User: The target is a DUF4890 domain-containing protein from Bacteroidales, possibly just one domain of it. Its sequence is: MTVLCSLPMSAQKRGQRLSPEEMVNKKVEQLDKVLTLTDSQEKSVRSLYTDFYSKAIKREERKAKLDELNKSIEALLTDEQKKAFTEWNSKKAERASKRKQ

The starting design is a 76-residue minibinder: SRRRRRRIRRRILRIMEELREDLQSNNADEIQFAINYLEFLIDEVEENEGDEELIKKLEDLLDQFFDKFEEVIASQ

Modelled complex:
Amino acid sequence: MTVLCSLPMSAQKRGQRLSPEEMVNKKVEQLDKVLTLTDSQEKSVRSLYTDFYSKAIKREERKAKLDELNKSIEALLTDEQKKAFTEWNSKKAERASKRKQ
Amino acid sequence: SRRRRRRIRRRILRIMEELREDLQSNNADEIQFAINYLEFLIDEVEENEGDEELIKKLEDLLDQFFDKFEEVIASQ
């Protein structure tokens, strides 16, 4: 495992944390389980998350940037995958709402 | 299981301790990474554990990082 070899010196001080690449890998794996991505879709999703994690987002821009990311992902999907994606996101929101009761 | 949830909670709390050291940083890239990482952790906890108390702790730390980021950017 060479997770830390190519990271900046400051990132190497963070022993317990995942690298940006490992974070992206986890998100792609998560979506693949839900959506069954093709290789082409996986490559595109990986690029979208890599780009997303490479930019600073102001507090007030956060919701809009997340919505933009989800729309970009959705544009890659078949109609069947889009239904699964919408359902998955709705279930996440529902779980969060129930825990706050 | 309750044992597994406690292990994951402890691990995330240790990661939060490491992240708190970054609040002393004046490097915008380090602050940006911490923000993105906290958002990643919140989503992971939501998806896998649903531990609301842990999510609230992560969100509080995220708010501190947003404040720090504004300070660092303004000083540039």

What site does it occupy?

Advisor: A largely helical surface with two loop stretches, rich in arginine and lysine, with nonpolar patches around target Leu18, Met23 and Ala56. All structures and binding outcomes here are computed rather than measured.

User: Binder Glu18, in helix 1, rests against target Gln16. Is Glu18→Thr a gain-of-affinity mutation?

Advisor: No, predicted affinity is about the same. Threonine touches target Lys13 and hydrogen-bonds to Arg17, but these contacts bring no clear benefit. The starting design remains the baseline, the best so far and the one to compare against.

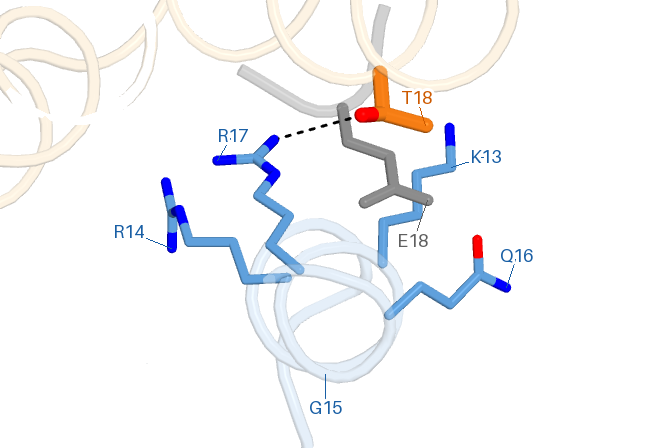
Glu18→Thr, with the old side chain in gray, the new one in orange, and target residues including Lys13, Gln16 and Arg17 in blue. Each close-up shows one of several predicted models, with close polar atoms joined by dashes; the text goes by what most predictions agree on, which may be fewer bonds.

User: True or false: Glu18→Trp, replacing the same glutamate beside target Gln16, strengthens binding.

Advisor: False; modelled binding is essentially unchanged. The large ring only grazes target Gln16 and Arg17, so it probably buries little extra surface.

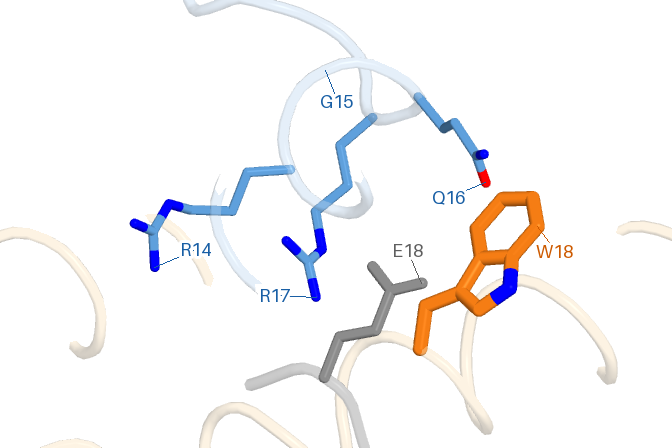
Glu18→Trp beside target Arg14, Gln16 and Arg17.

User: Binder Phe40, in helix 2, lies against target Leu18, Met23, Lys26 and Lys27. With Phe40→Tyr, is binding tightened or loosened?

Advisor: Seemingly neither, in the prediction. Tyrosine keeps the same neighbours, suggesting that either aromatic ring fits. Elsewhere some contacts appear, while binder Asn36 loses its hydrogen bond to the target Tyr53 backbone. Phe40 stays.

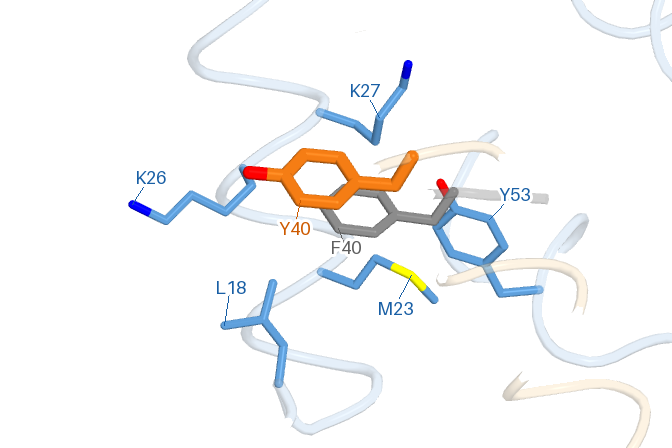
Phe40→Tyr among target Leu18, Met23, Lys26 and Lys27.

User: Binder Glu46, in helix 2, forms a salt bridge with target Arg99. Tell me what Glu46→Asp does to affinity.

Advisor: It raises predicted affinity, and this design becomes the baseline. Aspartate sits against target Arg95 and pairs with both Arg95 and Arg99, while binder Glu52 gains a salt bridge to Arg99. The charge is the same, so the shorter side chain probably places it better between the arginines.

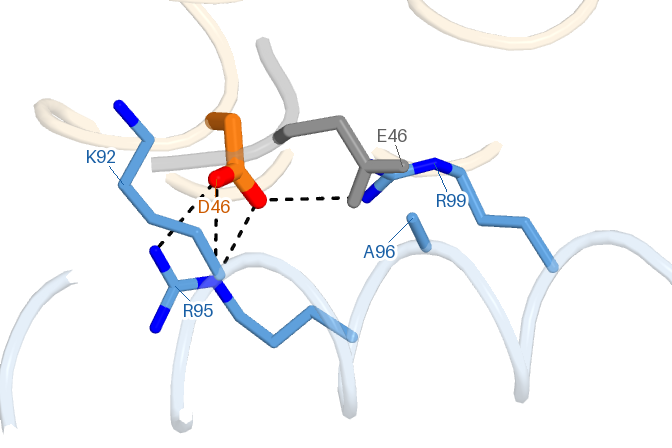
Glu46→Asp with target Lys92, Arg95 and Arg99.

User: Binder Ile8, in helix 1, has no consistent contact with the target. Explain how Ile8→His changes binding.

Advisor: It leaves computed binding about as is. Histidine finds no lasting partner either, presumably because the position lies outside the interface. The baseline holds.

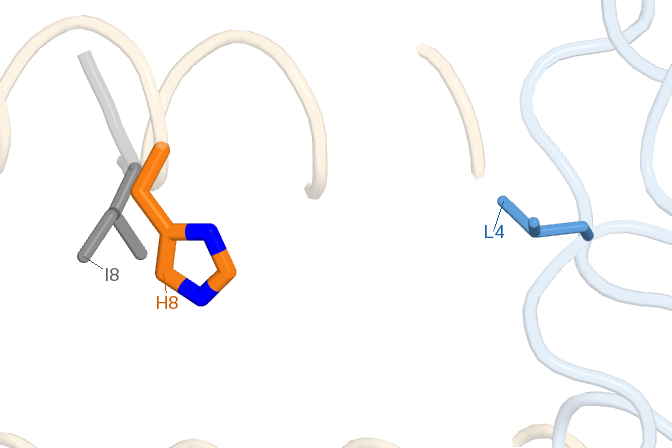
Ile8→His, shown with target Leu4.

User: In this baseline, binder Glu18 forms a salt bridge with target Arg17. Help me understand the effect of Glu18→Arg on recognition.

Advisor: Predicted recognition looks essentially the same, so Glu18 stays. Arginine gives up the bridge and merely brushes target Gln16 and Arg17. With threonine, tryptophan and a charge reversal all tolerated, this side chain seems to matter little.

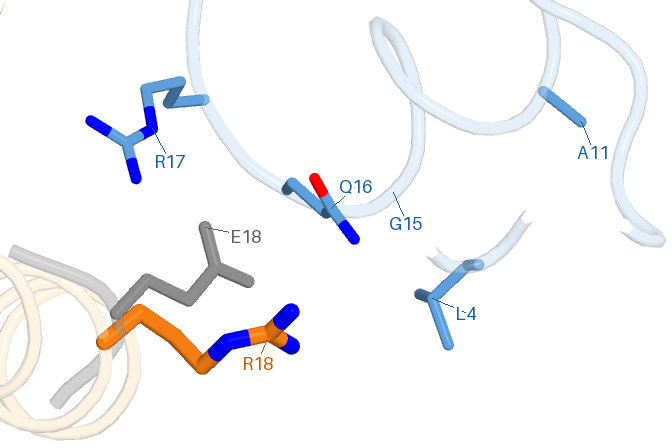
Glu18→Arg near target Gly15, Gln16 and Arg17.

User: Binder Tyr37, in helix 2, nestles against target Arg17, Leu18 and Met23 and hydrogen-bonds to the Leu18 backbone. Does Tyr37→Gly gain affinity?

Advisor: No, predicted affinity is about level, and the baseline stands. Glycine scarcely reaches target Met23, and binder Phe33 loses touch with it. However, binder Arg11 gains a salt bridge to target Glu22, and binder Glu18 gains contacts with target Gln16 and Arg17. These may offset the missing ring.

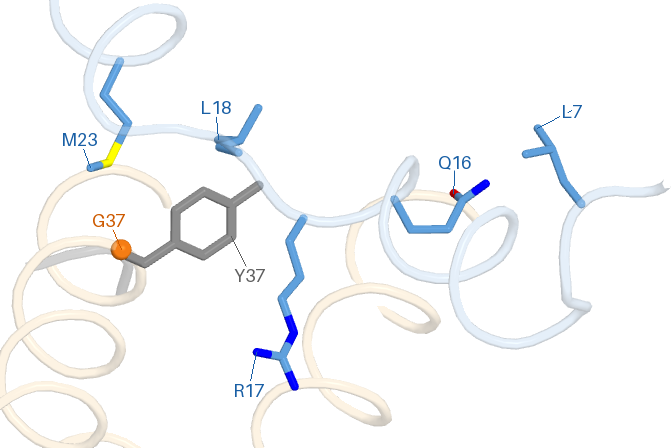
Tyr37→Gly with target Arg17, Leu18 and Met23.

User: Binder Phe33, in helix 2, leans on target Pro20 and Met23. True or false: Phe33→Ile strengthens binding.

Advisor: False; computed binding hardly changes, so Phe33 stays. Isoleucine makes no persistent target contact, which suggests that the ring's contacts contribute little.

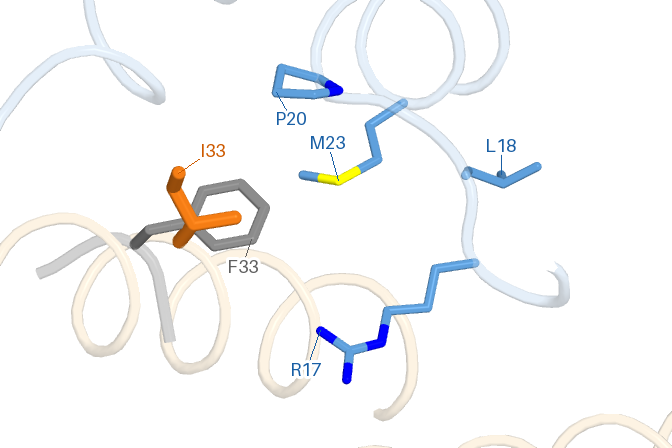
Phe33→Ile near target Pro20 and Met23.

User: Binder Gln32, in helix 2, touches target Lys55 and Ala56 and hydrogen-bonds to the backbone from Ser54 to Ala56. With Gln32→Met, is binding tightened or loosened?

Advisor: Tightened, by the look of the prediction, so Met32 joins Asp46 in the baseline. Methionine settles against target Ala56 and Ile57. Glutamine's hydrogen bonds go, as does the one from binder Asn36 to the target Tyr53 backbone. Covering these nonpolar loop residues is plausibly worth more than hydrogen bonds that water could also supply.

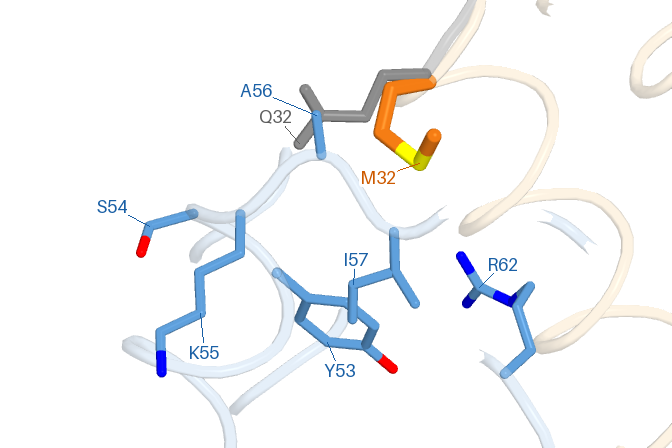
Gln32→Met beside target Ser54, Lys55, Ala56 and Ile57.

User: Binder Lys56, in helix 3, just skims target Arg99. What does Lys56→Arg do to affinity?

Advisor: It leaves expected affinity about the same and is not kept. The new arginine has no regular target partner. The charge is conserved, and there is probably little contact to lose.

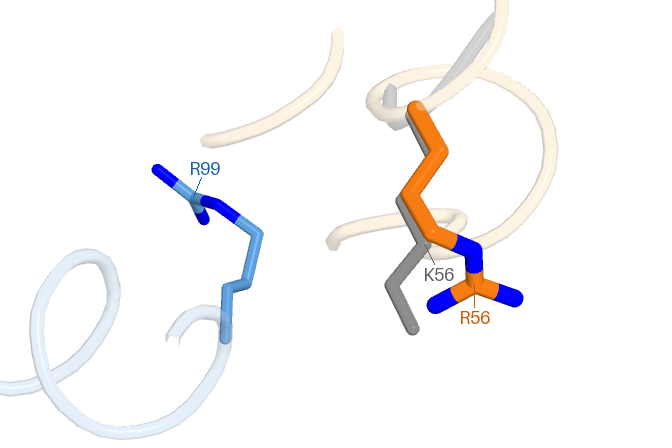
Lys56→Arg, shown with target Arg99.

User: Binder Phe33 still contacts target Pro20 and Met23. Briefly, how does Phe33→Tyr change binding?

Advisor: It leaves modelled binding much as it is. Tyrosine meets target Arg17 and Pro20 and hydrogen-bonds to the Leu18 backbone, and binder Asn36 regains its bond to target Tyr53. As with isoleucine, altered contacts here seem to count for little. The baseline holds.

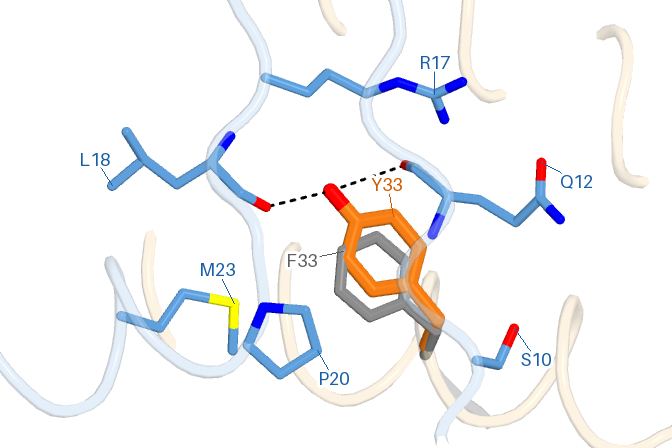
Phe33→Tyr with target Arg17, Leu18, Pro20 and Met23.

User: Binder Phe66, in helix 3, lies against target Arg59 and Arg62. I wonder how Phe66→Ala affects recognition of the target.

Advisor: Predicted recognition suffers, so Phe66 stays. Alanine still touches target Arg59 but no longer reaches Arg62, and binder Asp63 loses its salt bridge to Arg59. Aromatic rings make good surfaces for arginines, and this one may also hold Arg59 in place for that bridge.

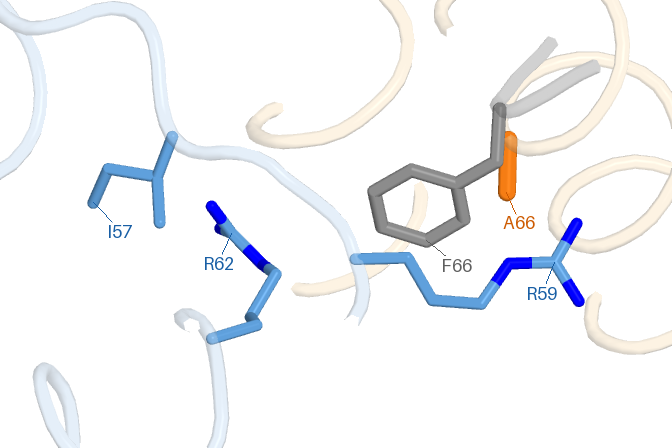
Phe66→Ala beside target Ile57, Arg59 and Arg62.

User: Binder Glu47, in helix 2, touches and hydrogen-bonds to target Trp88 and forms a salt bridge with Arg95. Is Glu47→Gln a gain-of-affinity mutation?

Advisor: No, computed affinity is essentially unchanged, and Glu47 stays. Glutamine loses the bridge but keeps both interactions with target Trp88 and also touches Lys92. The charge may be dispensable as long as those contacts hold.

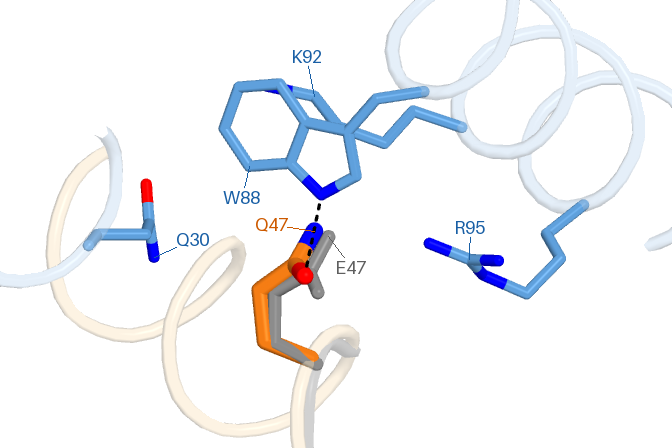
Glu47→Gln with target Trp88, Lys92 and Arg95.

User: Binder Tyr37 retains its contacts with target Arg17, Leu18 and Met23. True or false: Tyr37→Ile strengthens binding.

Advisor: False; predicted binding is about equal, so the baseline stands. Isoleucine contacts target Arg17 and Met23 but not Leu18. Among several nearby shifts, binder Leu41 now meets target Leu18, perhaps filling in for the ring.

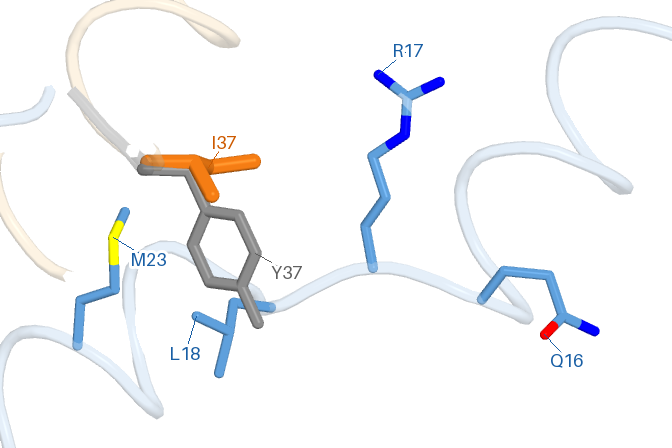
Tyr37→Ile near target Arg17, Leu18 and Met23.

User: Binder Ile35, in helix 2, rests on target Arg62. Does Ile35→Leu tighten or loosen binding?

Advisor: Seemingly neither, as modelled, and Ile35 stays. Leucine only grazes target Ile57, and binder Asn36 loses its hydrogen bond to target Arg62. Gains elsewhere, including a salt bridge from binder Glu21 to target Arg14, may balance this.

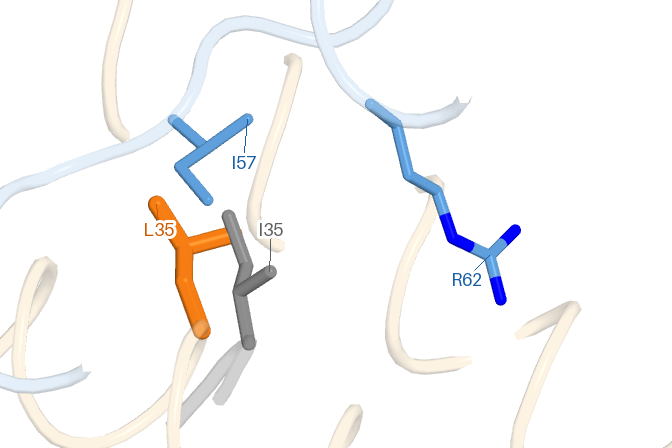
Ile35→Leu with target Ile57 and Arg62.

User: Tyr37→Glu replaces the binder ring that lies against target Arg17, Leu18 and Met23. Tell me what it does to affinity.

Advisor: It leaves predicted affinity about the same and is not kept. Glutamate touches target Arg17 and Met23, preserves the hydrogen bond to the Leu18 backbone and adds a salt bridge to Arg17. Binder Phe33 loses contact with target Met23. Since glycine and isoleucine fare similarly, this region may adapt to very different side chains.

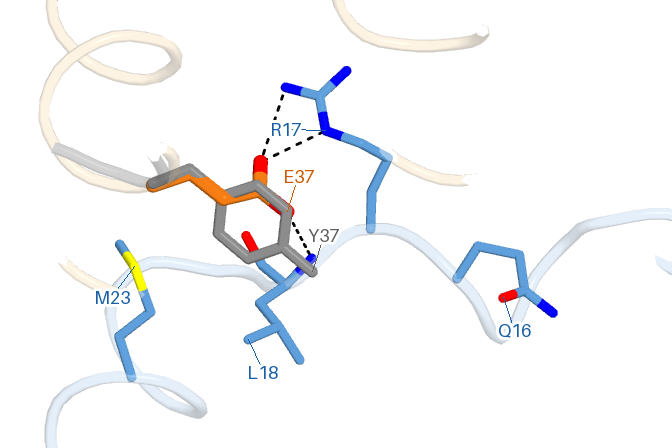
Tyr37→Glu beside target Arg17, Leu18 and Met23.

User: Which design is best overall?

Advisor: Gln32→Met + Glu46→Asp, which is predicted to bind far better than the start and has a confidently modelled interface. Its sequence is: SRRRRRRIRRRILRIMEELREDLQSNNADEIMFAINYLEFLIDEVDENEGDEELIKKLEDLLDQFFDKFEEVIASQ

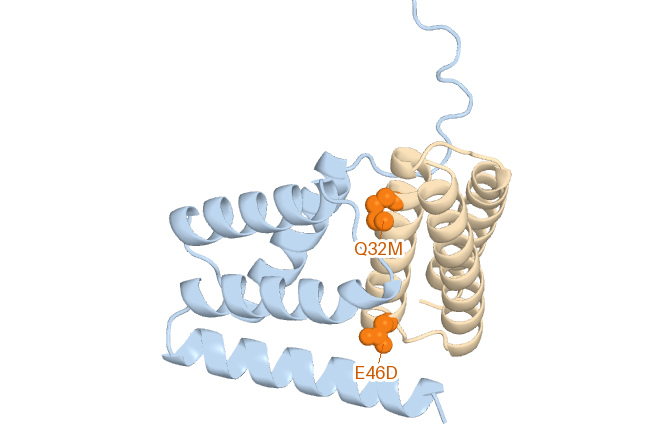
The whole final complex, with the target in pale blue, the binder in pale orange, and the side chains from Gln32→Met + Glu46→Asp as orange spheres.

User: What does this target want from a binder?

Advisor: The predictions favor well-placed acids facing its basic residues, combined with selective nonpolar contact from binder helices 2 and 3. That means a short acid at binder position 46 for target Arg95 and Arg99, and a nonpolar methionine at 32 for target Ala56 and Ile57. At 66 they favor a large side chain such as phenylalanine against target Arg59 and Arg62, though alanine is the only comparison. At 40, either phenylalanine or tyrosine covers the patch around target Leu18 and Met23.

Further salt bridges join binder Glu39 to target Arg62, binder Asp43 to target Lys27 and Lys92, and binder Asp63 and Asp67 to target Arg59, although no mutation isolates their worth.

The predictions argue against trimming Phe66 to alanine, and against assuming that an extra hydrogen bond or salt bridge means tighter binding. The mutations at binder positions 18, 33 and 37 rearrange contacts near the target's Gln16 to Leu18 loop with little computed effect, and those at 8, 35, 47 and 56 are likewise about neutral.